An antibody that binds this site on the bacterial HPr domain-containing protein has to cover a stretch of β-sheet and adjoining loop where a few aliphatic side chains lie among many acidic and basic ones. Burying the nonpolar groups is favorable, but it also strips water from nearby charges and backbone groups, which then need new partners.

Target sequence: MVEKEIWVENRLGLHARPAAQVAQLAQKFDGDIILEKDGARVNARDLLALLALDCPQGTRLVLRAIGPQAQEAAAAIFSLFARKFGEK

Starting antibody Fv: VH: EVQLQQSGAELVKPGSSVKISCKTSGDTSTKYYINWVKQSHGKSLEWIGNIYVEKDTTRYNQKFKGKATLTVDKSSSTAYIQLNSLTSEDSAVYYCARRPYFTTVSKEWIMGYWGQGTTLTVSS VL: DIVMTQSPASLSASVGDTVTITCRASEFVSYFLTWYQQKQGGSPQLLVYAASNLADAVPSRFSGSGSGTQFSLKINRLQPEDFGTYYCQHDFNYPYAFGGGTKLEIK

All structures here were computed, and the effect of each mutation was inferred from those predictions rather than measured. Antibody residues carry the prefix H: or L: for the heavy or light chain, and target residues carry none. Numbering runs sequentially along each chain. Each candidate was made from, and compared with, the best design up to that point, called the reference.

## Candidate 1: L:Y94L

L:Tyr94, in CDR-L3, hydrogen-bonded to the backbone of Asp38 and lay against Gly39 and Ala40. In the L:Y94L variant, predicted recognition of the target was poorer than in the reference. No reliable pose emerged. Leucine has neither the hydroxyl nor the flat ring, and both probably suited this target loop, where glycine leaves the backbone exposed.

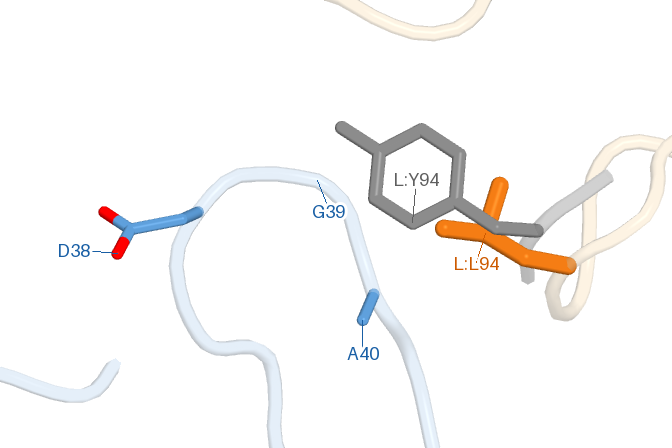
L:Y94L is shown with the old side chain in gray, the new one in orange, and target residues Asp38, Gly39 and Ala40 in blue. Here and below, any dashes link polar atoms that lie close in one sampled model; the text counts only contacts that most of the models share.

## Candidate 2: L:F32S

L:Phe32, in CDR-L1, rested on Ile34, Arg41 and Arg64. For L:F32S, binding was expected to fall. The complex could not be modelled with confidence. A phenyl ring can cover both an aliphatic side chain and the flanks of arginines, and serine was probably too small and polar to do so.

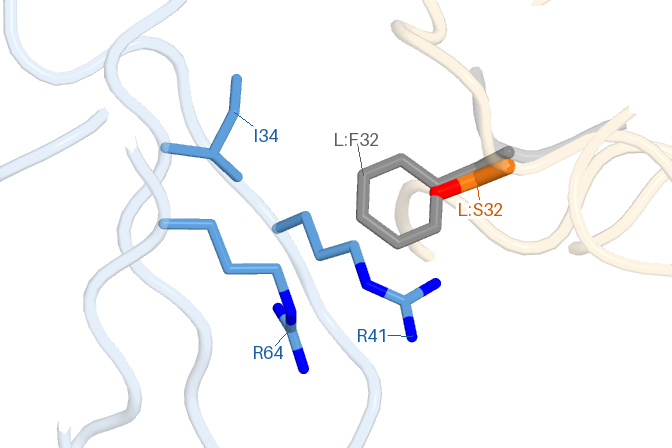
L:F32S is laid onto the earlier design's pose beside Ile34, Arg41 and Arg64.

## Candidate 3: H:V105L

H:Val105, in CDR-H3, made a nonpolar contact with Val62. The H:V105L variant's predicted binding outperformed that of the reference, and the mutation was carried forward. The leucine only grazed Glu5. A longer side chain might reach further across the sheet, but this slight contact did not explain the gain.

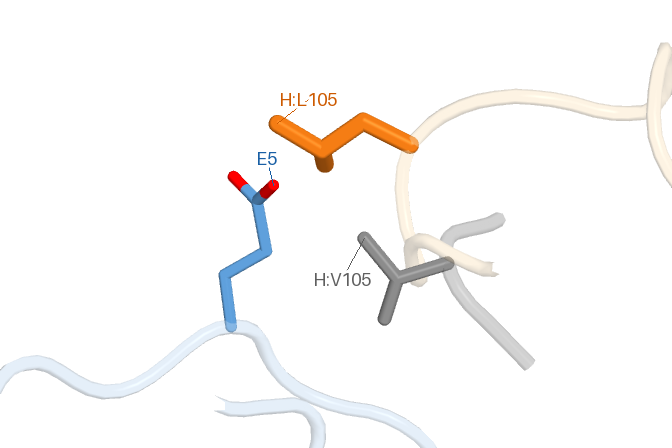
H:V105L appears near Glu5, with the old binder laid onto the new pose.

## Candidate 4: L:Y31P

L:Tyr31, in CDR-L1, leaned on Met1 and Ile66. Set against the reference, the L:Y31P variant was far inferior in computed binding. Its placement on the target was uncertain. Proline restricts the backbone and lacks an amide hydrogen, so it may have distorted the loop that presents L:Phe28, L:Ser30 and L:Phe32 to Ile34.

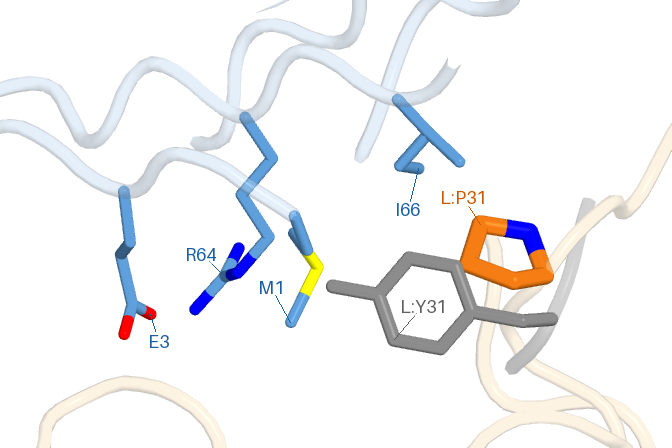
L:Y31P is shown with Met1, Glu3, Arg64 and Ile66.

## Candidate 5: L:F92H

L:Phe92, in CDR-L3, nestled against Ile34, Arg41 and Val42, and its backbone hydrogen-bonded to that of Arg41. In the L:F92H variant, modelled recognition was far poorer than in the reference. No dependable pose was found. Histidine is aromatic but smaller and more polar, and was probably a poor cover for this nonpolar patch.

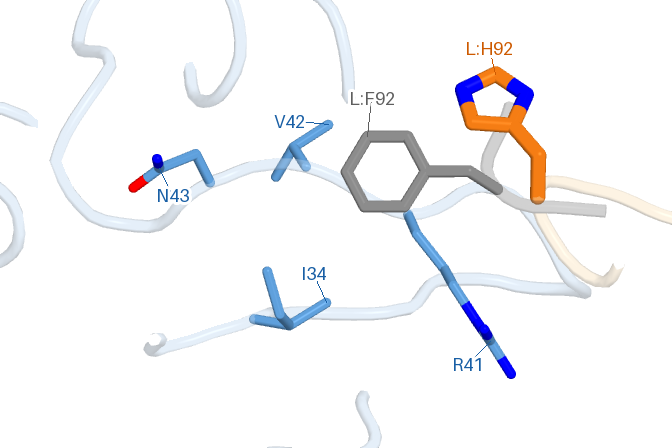
L:F92H is drawn beside Ile34, Arg41, Val42 and Asn43.

## Candidate 6: L:D91P

L:Asp91, in CDR-L3, held Arg41 through a salt bridge and a backbone hydrogen bond. For L:D91P, binding was expected to fall steeply. The prediction gave no trustworthy interface. Proline removed the charge that complemented the arginine and may also have bent the backbone, and these effects could not be separated.

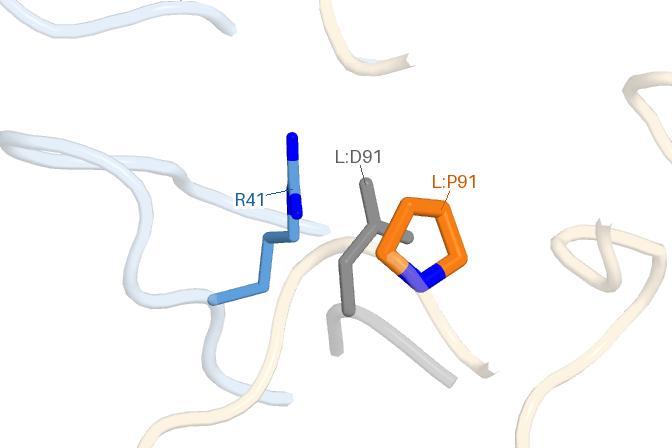
L:D91P is laid onto the earlier design's pose next to Arg41.

## Candidate 7: L:F92L

Leucine replaced L:Phe92, the ring that met Ile34, Arg41 and Val42. The L:F92L variant's predicted binding fell far short of the reference. It had no well-defined pose. Since leucine is also hydrophobic, the result suggested that the breadth and flatness of the phenyl ring mattered too.

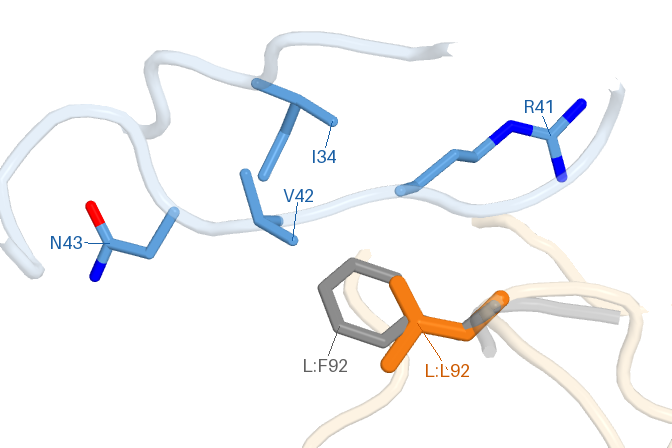
L:F92L is shown with Ile34, Arg41, Val42 and Asn43.

## Candidate 8: L:Y94I

Isoleucine took the place of L:Tyr94, which lay along the loop from Asp38 to Ala40. Compared with the reference, L:Y94I was inferior in modelled binding. Its contacts could not be assigned reliably. Like leucine, isoleucine offers no side-chain hydrogen bond, and its branched shape probably fitted poorly against the target backbone.

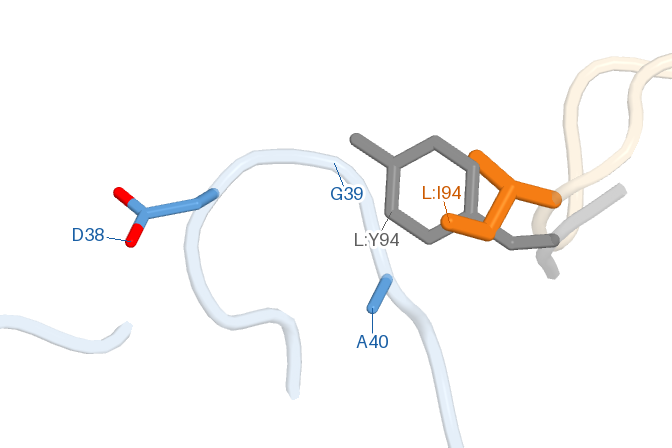
L:Y94I appears beside Asp38, Gly39 and Ala40.

## Candidate 9: H:Y52Q

H:Tyr52, in CDR-H2, had no consistent contact with the target. In the H:Y52Q variant, predicted recognition was about equal to that of the reference, which was retained. The glutamine brushed Asp38. Elsewhere, H:Phe102 settled against Arg60, while H:Arg99 came near the similarly charged Arg41. These changes may have offset each other, or the position may simply have mattered little.

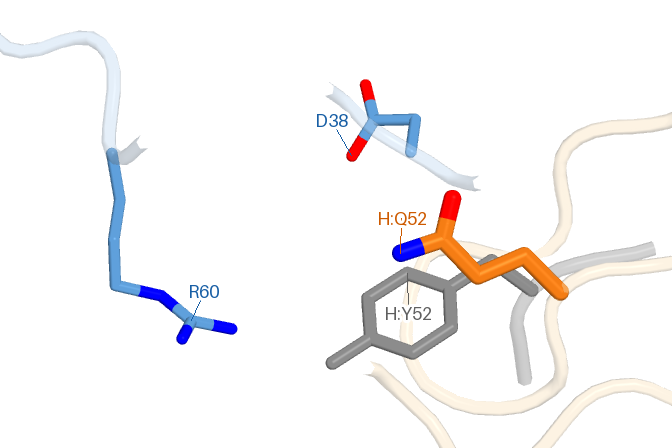
H:Y52Q is drawn with Asp38 and Arg60.

## Candidate 10: L:Y96F

L:Tyr96, in CDR-L3, hydrogen-bonded to the backbone of Gly39. For L:Y96F, binding was expected to drop. The phenylalanine scarcely reached Gly39, and the salt bridge between H:Arg59 and Asp38 was also lost. Because the mutation removed only a hydroxyl, that group probably helped to hold the antibody against the target loop.

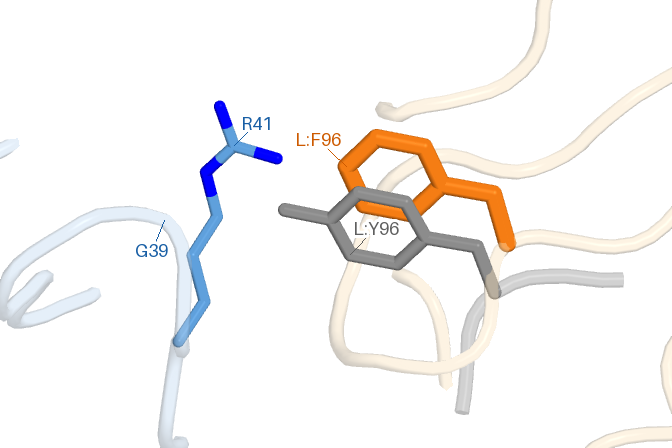
L:Y96F is shown near Gly39 and Arg41.

## Candidate 11: H:Y33D

H:Tyr33, in CDR-H1, made only glancing contact with Asp38. In predicted binding, the H:Y33D variant underperformed the reference by a wide margin. No convincing pose remained. So light a contact hardly explained the loss, but the new carboxylate may have repelled Asp38, or the ring may have supported neighboring antibody loops.

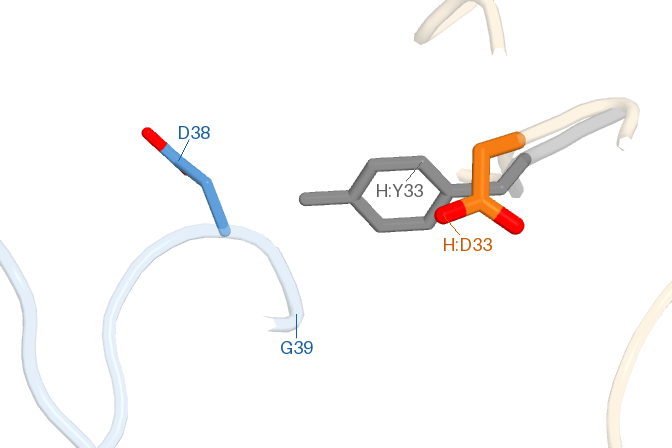
H:Y33D is laid onto the earlier design's pose beside Asp38 and Gly39.

## Candidate 12: L:Y31W

Tryptophan replaced L:Tyr31, which touched Met1 and Ile66. The L:Y31W variant's computed binding was essentially indistinguishable from that of the reference, and the mutation was not kept. The indole contacted Ile66 but no longer Met1, while Arg64 gained a salt bridge with H:Glu108 and packing from H:Trp109. The position apparently had room for a larger ring, although the added contacts brought no net benefit.

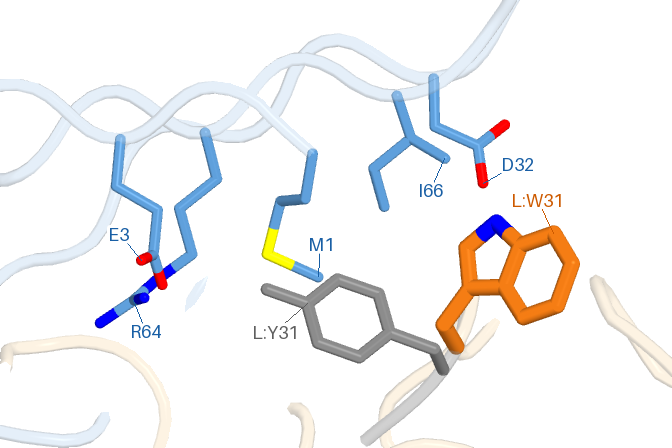
L:Y31W appears with Met1, Glu3, Asp32, Arg64 and Ile66.

## Candidate 13: L:Y94Q

Glutamine was substituted for L:Tyr94, the partner of the Asp38 backbone, Gly39 and Ala40. In the L:Y94Q variant, predicted recognition was much poorer than in the reference. The binding geometry was left unresolved. Glutamine can donate hydrogen bonds, but it probably lacked the rigid ring needed to aim a donor while covering the loop.

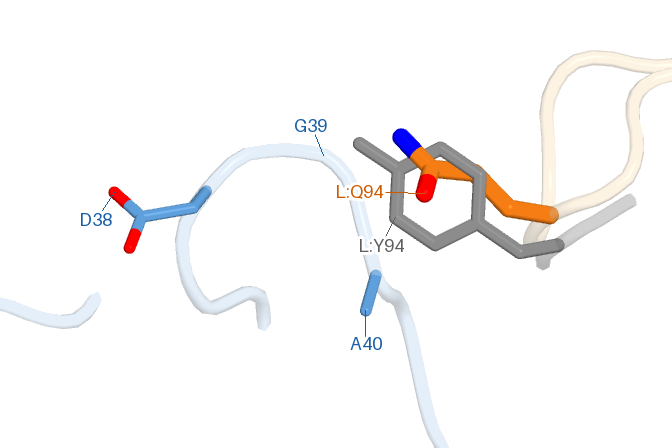
L:Y94Q is drawn beside Asp38, Gly39 and Ala40.

## Candidate 14: L:Y94R

L:Tyr94, with the same loop contacts, was changed to arginine. For L:Y94R, binding was expected to decline. The antibody could not be placed with confidence. A positive charge near Asp38 might seem attractive, but the tyrosine had bonded to that residue's backbone, and a flexible cation apparently could not reproduce its fit.

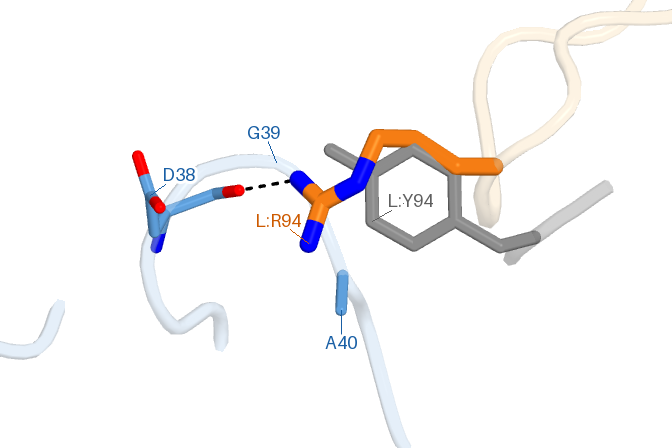
L:Y94R is shown with Asp38, Gly39 and Ala40.

## Candidate 15: L:Y31N

Asparagine replaced L:Tyr31 where it rested on Met1 and Ile66. The L:Y31N variant's predicted binding surpassed that of the reference, and it became the new reference. The asparagine lightly touched Asp32 and Ile66, and H:Leu105 gained contact with Lys4. A ring was evidently dispensable here, and a smaller polar residue may have let the antibody settle differently without constraining the loop as proline would.

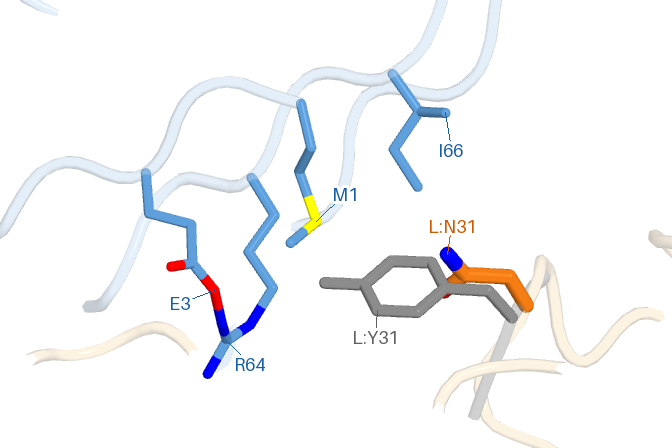
L:Y31N appears beside Met1, Glu3, Arg64 and Ile66.

## Candidate 16: H:T103V

H:Thr103, in CDR-H3, made no persistent target contact. Set against the reference, H:T103V was inferior in modelled binding. The valine made none either, but H:Ser106 gained a hydrogen bond to Glu3 and L:Asp91 lost its salt bridge with Arg41. Exchanging a hydroxyl for a methyl may have shifted the loop and the pose, at the cost of a valuable charge pair.

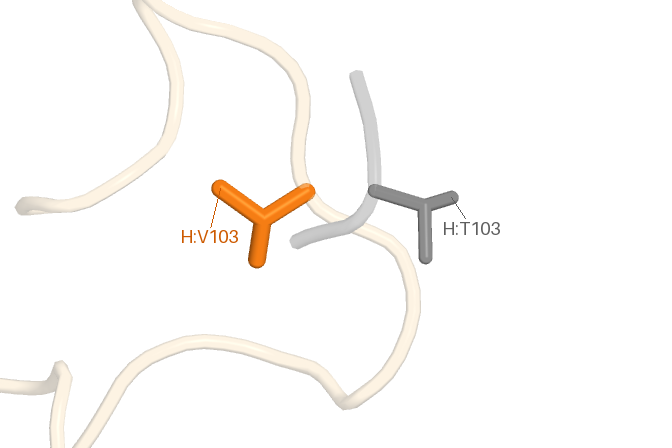
H:T103V is shown with the old binder laid onto the new pose and no target residue close enough to draw.

## Candidate 17: L:F92V

Valine replaced L:Phe92 over Ile34, Arg41 and Val42. In the L:F92V variant, computed recognition was far poorer than in the reference. No credible pose was obtained. Valine was probably too short to span the patch, consistent with the need for a full phenyl ring that histidine and leucine had suggested.

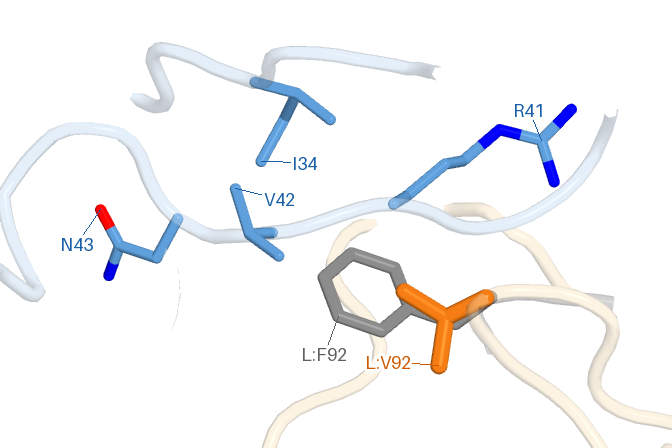
L:F92V is laid onto the earlier design's pose with Ile34, Arg41, Val42 and Asn43.

## Candidate 18: H:F102T

H:Phe102, in CDR-H3, had no stable contact with the target in the reference. For H:F102T, binding was expected to rise sharply, and the mutation was kept. The threonine also lacked a stable contact, so direct interactions did not explain the gain. Removing a bulky ring may have allowed the loop to adopt a more suitable shape.

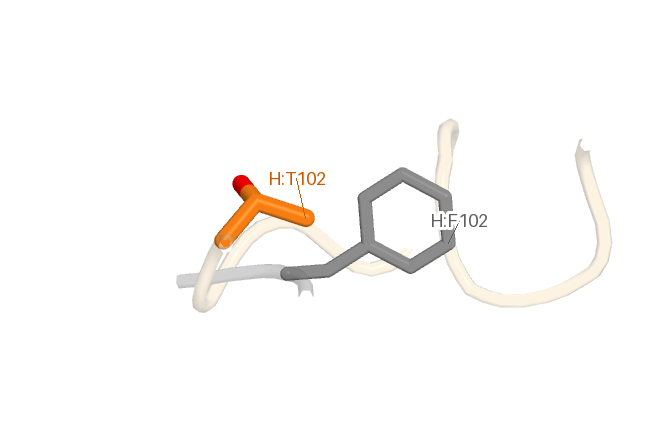
H:F102T is shown with no target residue near enough to draw.

## What the target favored

Candidate 18 was the best design overall. It carried H:F102T/H:V105L/L:Y31N, and its predicted binding was far better than that of the start, with a confidently modelled interface.

Final sequence: VH: EVQLQQSGAELVKPGSSVKISCKTSGDTSTKYYINWVKQSHGKSLEWIGNIYVEKDTTRYNQKFKGKATLTVDKSSSTAYIQLNSLTSEDSAVYYCARRPYTTTLSKEWIMGYWGQGTTLTVSS VL: DIVMTQSPASLSASVGDTVTITCRASEFVSNFLTWYQQKQGGSPQLLVYAASNLADAVPSRFSGSGSGTQFSLKINRLQPEDFGTYYCQHDFNYPYAFGGGTKLEIK

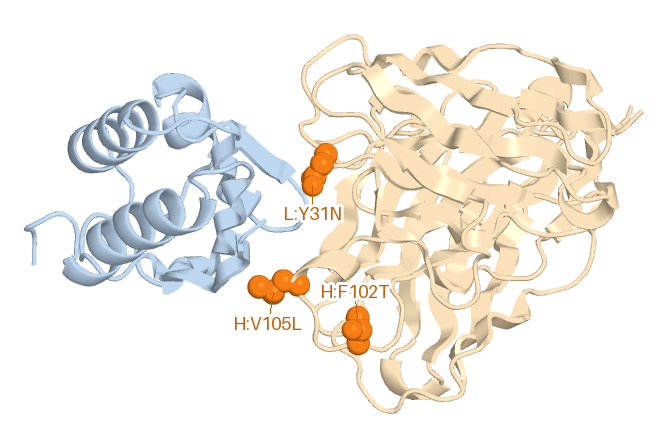
The whole final complex is shown with the target in pale blue, the binder in pale orange and the side chains that differ from the start as orange spheres.

In this complex, CDR-H3 engaged the target more broadly than at the start. H:Leu105 lay across Glu3, Lys4, Glu5 and Val62 and made a backbone hydrogen bond to Arg64, while the backbone of H:Ser106 bonded to Glu3. H:Trp109 hydrogen-bonded to Glu36 and covered Asp38 and Gly39. H:Glu108 paired with Arg60, though it stayed close to the like charge of Glu36.

The predictions favored an interface anchored by the light chain around Ile34, Arg41 and the loop between them. They called for phenyl rings at L:Phe32 and L:Phe92, a carboxylate at L:Asp91 facing Arg41, and hydroxyl-bearing rings at L:Tyr94 and L:Tyr96 to bond to the target backbone. Around that core, they preferred a small amide at L:Asn31, a longer aliphatic side chain at H:Leu105, and a small polar residue at H:Thr102. They disfavored replacing the core aromatics, putting proline at L:31 or L:91, placing an acid at H:33 near Asp38, and exchanging H:Thr103 for valine, even though that residue had no steady hold on the target.